# Nanobody variants against fluoroacetyl-CoA thioesterase

The target is a bacterial fluoroacetyl-CoA thioesterase.

Target sequence: MAGLLNVGIKGESSVVVNDKNTAIAYGSGTVNVFATPAMAALMENAAISTSGPQLEAGFTTVGTQINIKHLAATPIGMKVTATAELMEIDGKRLLFKVEARDEVDLIGTGMHERYVVQSDIFIKRATDKLARK

Starting nanobody: QVQLVESGGGVVQPGRSLRLSCAASGFISSIGTMGWYRQAPGKQRELVASIVVAFGFINYADSVKGRFTISRDNSKNTMYLQMNSLKPEDTAVYYCATSDGYYLNLKPKLHWGQGTQVTVSS

Here is the predicted structure of the unmutated complex.
């Protein structure tokens, strides 16, 4: 489970904006700039990279809330870096402060909640729903 | 199954550069994440850099940020590690690794290459 997690640990993840991660590509808008859902995914990845190394084998985190603002547009060709800082630990609940910056501006900020789960059990419970449809 | 072949290792002086390559073959559609690990003498294998294939998310170990750059050639299923400003503490066997999941921390699902030696010494 959450062995050596400490409030204040940080992680980051980066991506280059391309024709696969624009608003047009995601279907989330009609302009050819970095998509809001792509920024959210990058922020989640940063949070995963922050907490994952501290967890026991067989455990991971799953996202339960993403509450962010997308503050500025980023064009194709530019690098975006997301950071996540662990702000609160409450049992299995982890609360992260997340930010994203391109090469010029802060482009996103907010809070992201994840829960520590045992991977196999979590997947089985999800797939067991197939028997209920 | 996936097969991984590393190349590009060697002996260099401090401050110089090397570029490692990892060519993936076989059942490559199962690859979710690719990455580079290294193992120095007497130490455990550690993650150096990774890329999530579908999204292009890149992560680096703190010890290599700003010096190493991971990249991938989509058309050749080849991952690269450009290693600049090499230091003696970068001396290690470097391994290419893949996972069918999002993250390399689920070790039982990792596929490994044979490793390539990098030695940084004067």
């Amino acid at each position: 489970m959450a062995g050596l997690l400490n409030v204040g640990i940080k992680g980051e993840s980066s991506v280059v904006v391309n024709d696969k991660n624009t608003a047009i590509a995601y279907g989330s808008g009609t302009v050819n700039v970095f998509a809001t859902p792509a920024m959210a995914a990058l922020m989640e990845n940063a949070a995963i990279s922050t907490s994952g190394p501290q967890l026991e084998a067989g455990f991971t985190t799953v996202g339960t809330q993403i509450n962010i603002k997308h503050l500025a547009a980023t064009p194709i060709g530019m690098k975006v870096t997301a950071t996540a800082e662990l702000m609160e630990i409450d049992g299995k609940r982890l609360l992260f402060k997340v930010e994203a910056r391109d090469e010029v501006d802060l482009i996103g900020t907010g809070m992201h909640e994840r829960y520590v789960v045992q991977s196999d059990i979590f997947i089985k419970r999800a797939t067991d729903k197939l028997a209920r449809k | 199954q996936v097969q991984l072949v590393e190349s590009g290792g060697g002996v260099v002086q401090p401050g110089r550069s090397l570029r490692l390559s990892c060519a993936a073959s076989g059942f490559i559609s199962s690859i979710g994440t690719m990455g580079w690990y290294r193992q120095a003498p007497g130490k455990q294998r550690e993650l150096v850099a990774s890329i999530v294939v579908a999204f292009g998310f890149i992560n680096y170990a703190d010890s290599v940020k700003g010096r190493f750059t991971i990249s991938r050639d989509n058309s050749k299923n080849t991952m690269y590690l450009q290693m600049n400003s090499l230091k003696p503490e970068d001396t290690a066997v470097y391994y290419c690794a893949t996972s069918d999941g999002y993250y390399l921390n689920l070790k039982p699902k990792l596929h490994w290459g044979q490793g390539t030696q990098v030695t940084v010494s004067s």

All structures and mutation effects here are computational predictions, not measurements.

## Design 1

Problem: Could Y103I give the binder a tighter hold on the target?

Solution: No, the predicted hold stays similar. In the binder's CDR3 loop, Y103 rests against target I48, whereas isoleucine finds no lasting contact. That packing seems to matter little in this pose, and the starting nanobody remains the current lead.

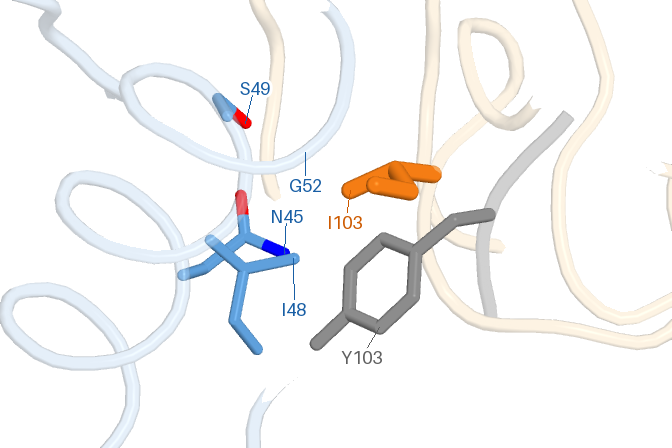
Y103I near target N45, I48, S49 and G52, with the old side chain gray, the new one orange and target residues blue. Throughout, dashed lines are the polar contacts of just the one model drawn; some don't hold up in repeat predictions, and the text doesn't count them.

## Design 2

Problem: Up, down, or flat: binding after F55V, F57R, Y103F and N105G?

Solution: Down, by prediction, with no reliable pose. In CDR2, binder F57 ordinarily nestles against target V15, A41, L42 and N45. Charged arginine probably suits this largely nonpolar patch poorly, although any of the four mutations could contribute.

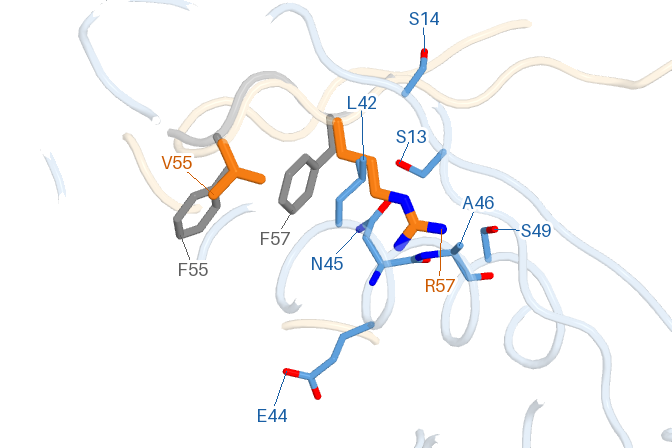
F57R and F55V laid onto the earlier pose, with target S13, S14, L42 and N45.

## Design 3

Problem: Briefly, what do G56I and Y103M do to binding?

Solution: They are predicted to impair it, and the binder's placement becomes uncertain. Binder G56 grazes target S14 and V15, while Y103 leans on target I48. A branched residue may strain the loop where glycine fits, but its effect cannot be separated from losing the ring.

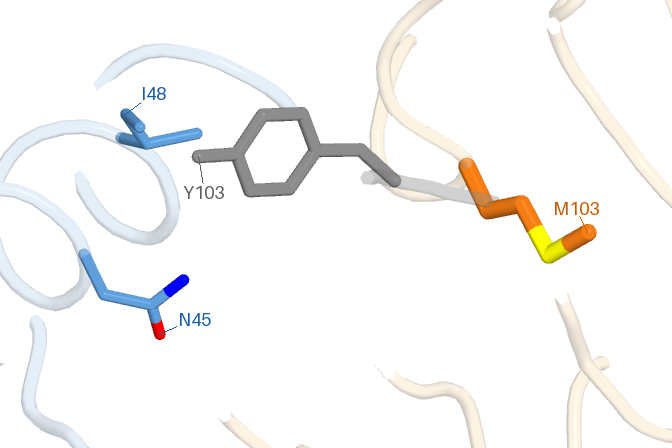
Y103M beside target N45 and I48.

## Design 4

Problem: Would the F55M, I58T variant be predicted to bind less well than the current lead?

Solution: No; better binding is predicted, and it becomes the current lead. Binder T58 keeps the backbone-to-backbone hydrogen bond with S14 on a target strand, and its hydroxyl adds a bond to that backbone. Binder M55 brushes target V15, where phenylalanine also brushed Y26.

The pose shifts too: the backbone of binder Y102 bonds to target N45, and binder Y103 reaches target G52 and P53. The hydroxyl is a plausible cause, but neither mutation is tested alone.

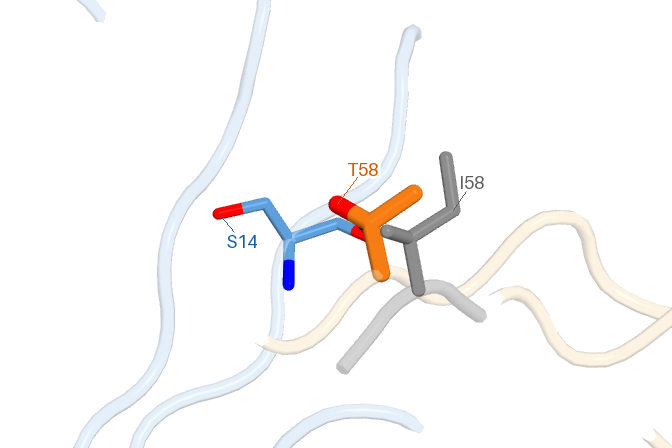
I58T beside target S14.

## Design 5

Problem: Does F57I enhance binding to the target?

Solution: No, it greatly reduces predicted binding and leaves no dependable pose. Isoleucine is hydrophobic too, so the patch at target V15, A41, L42 and N45 appears to need the size or flat shape of phenylalanine as well.

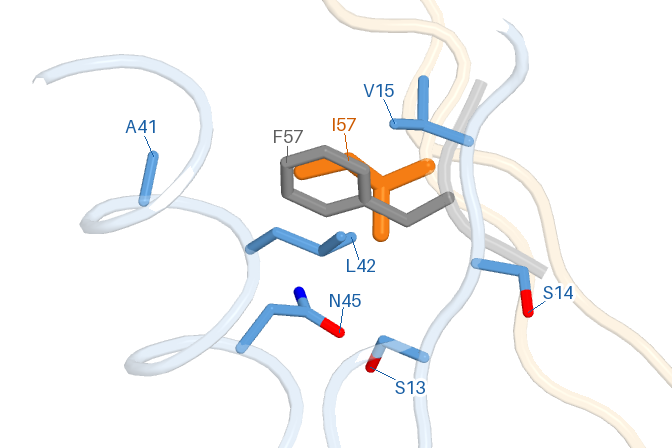
F57I with target V15, A41, L42 and N45.

## Design 6

Problem: Could G101E tighten the binder's hold?

Solution: No, the modelled hold is looser. Neither residue makes steady contact with the target, yet binder N59 loses its packing on target S13, Y102 its bond to target N45, and Y103 its packing on target G52. Glycine may permit a CDR3 shape that positions other residues.

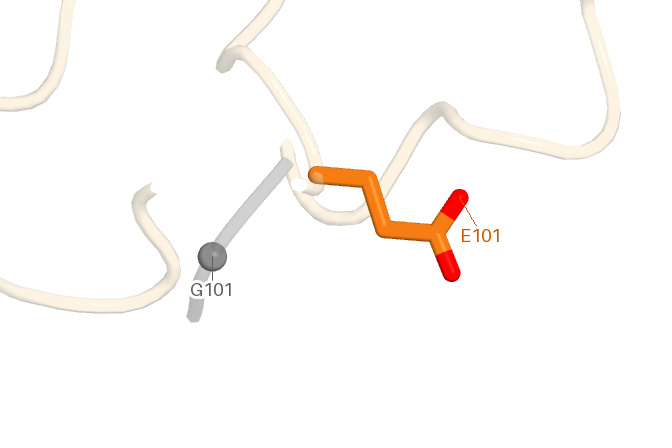
G101E with the old binder laid onto the new pose and no target residue close enough to draw.

## Design 7

Problem: Is binding up, down, or flat after G32A and M55F?

Solution: Down, in the prediction. Binder position 32, in CDR1, has no stable target contact either way. Restoring binder F55 adds only a glancing touch on target Y26 to the one on V15. These contacts do not explain the decline.

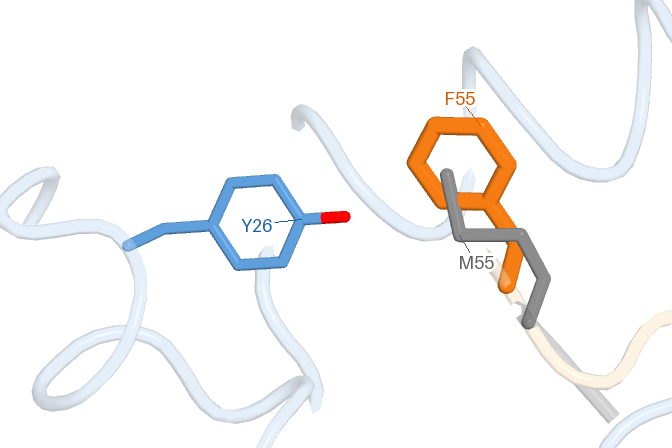
M55F beside target Y26.

## Design 8

Problem: In brief, how does G56N affect binding?

Solution: It impairs computed binding. Like glycine, asparagine only skims target S14 and V15. Binder N59 trades packing on target S13 for a bond to the target's E12 backbone, while CDR3 loses its bond to target N45 and packing on G52. Replacing glycine may reshape CDR2 enough to disturb the wider interface.

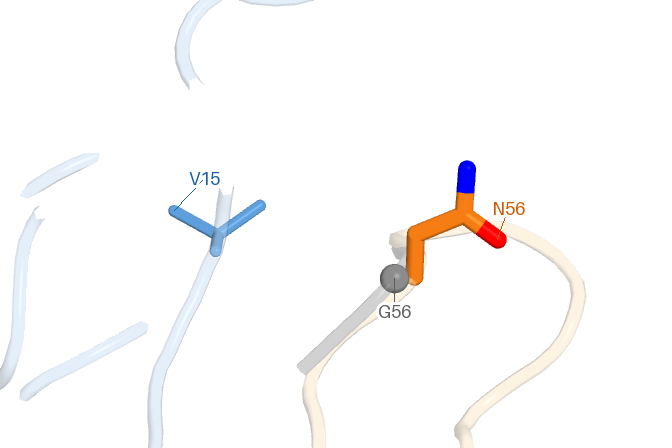
G56N beside target V15.

## Design 9

Problem: Is the F57V, N59D variant predicted to bind less well than the current lead?

Solution: Yes, far weaker binding is predicted, and no convincing pose emerges. Valine probably covers too little of the patch beneath binder F57. Aspartate replaces an amide lying against target S13 and might be repelled by target E12, though its share of the loss is unknown.

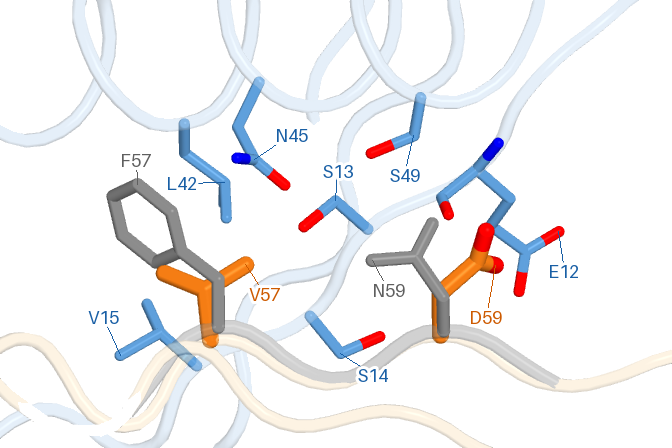
F57V and N59D laid onto the earlier pose, with target E12, S13, V15, L42 and N45.

## Design 10

Problem: Does P108N enhance binding?

Solution: Yes, it enhances predicted binding, and this becomes the current lead. Binder position 108 has no persistent target contact before or after, but neighbouring K107 gains a hydrogen bond to the backbone of target P53. Removing proline's constraint may let the lysine reach it.

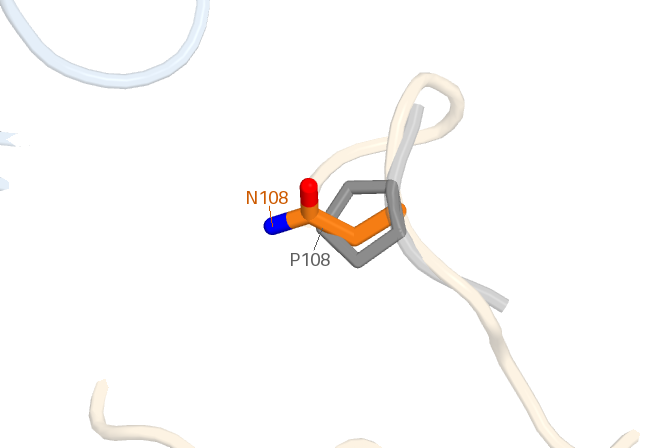
P108N, with no target residue close enough to draw.

## Design 11

Problem: Could T58D give the binder a firmer grip?

Solution: No, the predicted grip is much looser. Aspartate retains the backbone pairing with target S14 and lies against it, but threonine's additional hydrogen bond disappears. A carboxylate cannot donate a hydrogen bond as a hydroxyl can, and shielding its charge from water may add a penalty.

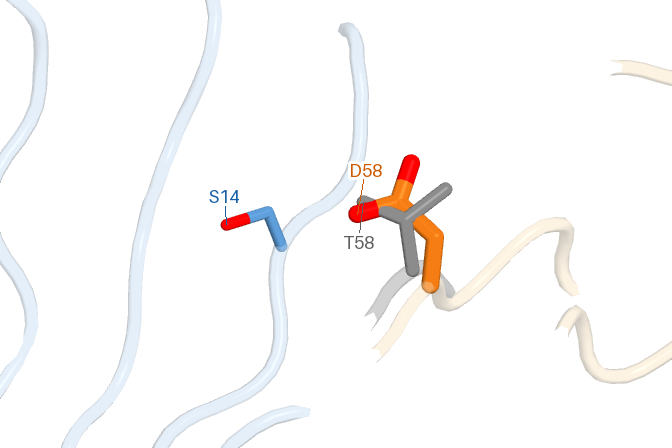
T58D beside target S14.

## Design 12

Problem: Up, down, or flat: binding after A54R, S99G, Y102W and L106P?

Solution: Up, as modelled, and all four pass into the current lead. Binder W102 keeps tyrosine's backbone bond to target N45, the other three positions still lack steady contacts, and framework K65 stops packing against target E12. The contacts leave the gain unexplained, and no single mutation can take credit.

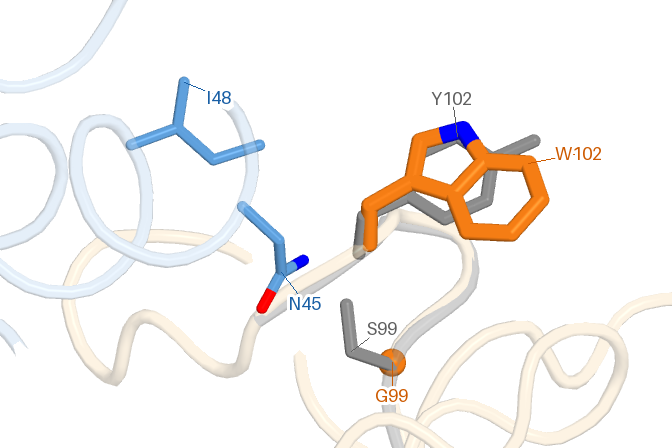
Y102W and S99G with target N45 and I48.

## Design 13

Problem: Briefly, what do M55Y, T58Y, W102G and N105F do to binding?

Solution: They impair predicted binding. Binder F105 gains packing against target I48, G52 and P53, and Y55 remains peripheral. However, binder Y58 lacks the extra bond to target S14, G102 loses the bond to target N45, and Y103 leaves target G52 and P53. The new phenylalanine may compete with Y103 for that surface.

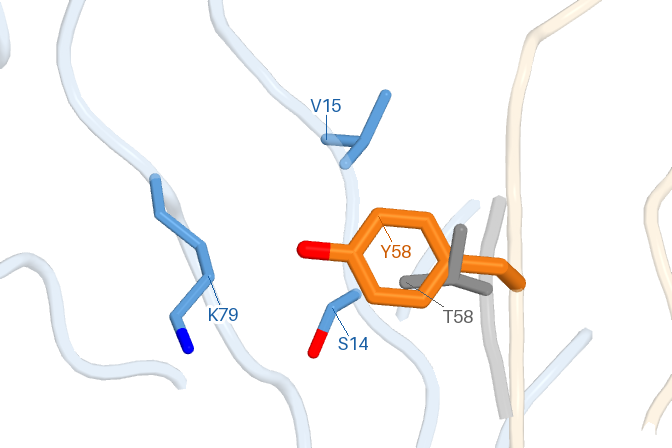
T58Y with target S14, V15 and K79.

## Design 14

Problem: With G56Y, F57L, N59K and Y103S, is weaker binding predicted than for the current lead?

Solution: Yes, much weaker binding is predicted, with no trustworthy pose. The binder gives up flexible G56, the F57 ring, the N59 amide that bonds to target E12 and S49, and the Y103 ring that covers target I48, S49, G52 and P53. Their separate costs are unknown.

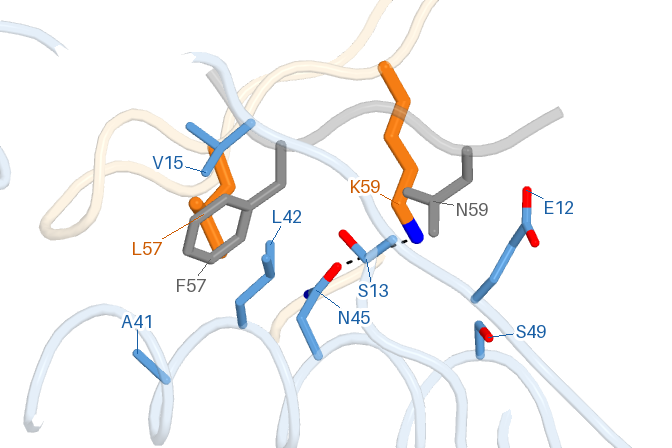
F57L and N59K with target E12, V15, A41, L42, N45 and S49.

## Design 15

Problem: Does F57L with N59D enhance binding?

Solution: No, computed binding falls sharply, and the binder cannot be placed reliably even with G56 and Y103 intact. Leucine may fit target V15, A41 and L42 less well than a ring does, while aspartate cannot donate hydrogen bonds as asparagine can. Either or both could be responsible.

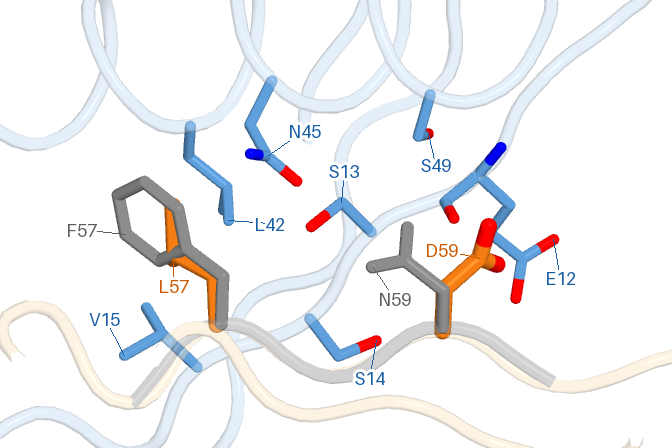
F57L and N59D laid onto the earlier pose, with target E12, V15, L42, N45 and S49.

## Design 16

Problem: Could N105V tighten the hold on the target?

Solution: No, the predicted hold is far looser. Binder N105 lightly touches target G52 and P53, whereas valine makes no lasting contact. Binder K107 loses its bond to target P53, although K65 regains packing on target E12. Asparagine may help shape the loop that presents K107.

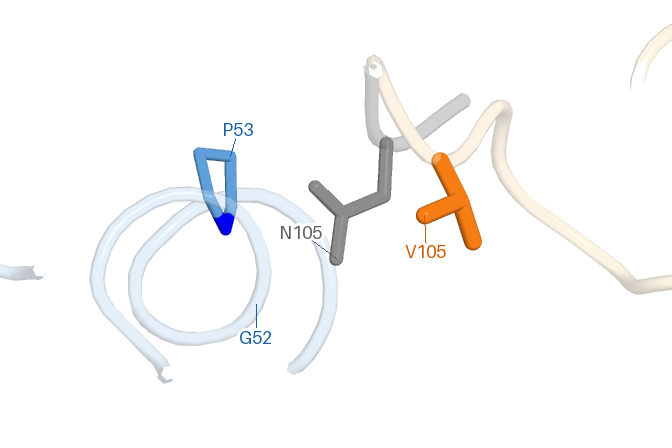
N105V beside target G52 and P53.

## What this target wants

The best overall is design 12, predicted to bind far better than the start. It carries A54R, F55M, I58T, S99G, Y102W, L106P and P108N.

Final nanobody: QVQLVESGGGVVQPGRSLRLSCAASGFISSIGTMGWYRQAPGKQRELVASIVVRMGFTNYADSVKGRFTISRDNSKNTMYLQMNSLKPEDTAVYYCATGDGWYLNPKNKLHWGQGTQVTVSS

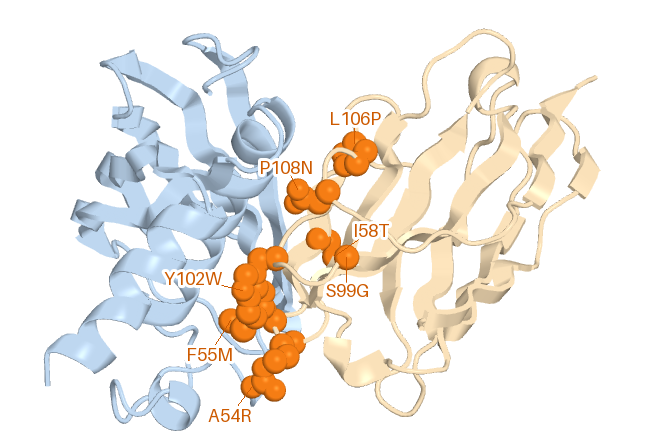
The final complex, with the target pale blue, the binder pale orange and side chains that differ from the start as orange spheres.

In the binder's CDR2, the predictions favor phenylalanine at 57 against target V15, A41, L42 and N45, and a small hydrogen-bond donor, threonine, at 58 beside target S14. Neutral N59 bonds to target S49 and the E12 backbone, though it is never mutated alone. Framework K65 adds a salt bridge to target E12.

In CDR3, the favored design bonds the W102 backbone to target N45, spreads aromatic Y103 over target I48, S49, G52 and P53, and extends K107 to the backbones of target P53 and L55. Residues with little direct contact also seem to matter, with glycine preferred at binder 56 and 101, and asparagine at 105 and 108.

The predictions argue against an aliphatic replacement for binder F57, aspartate at 58, valine at 105, and larger residues in place of those two glycines.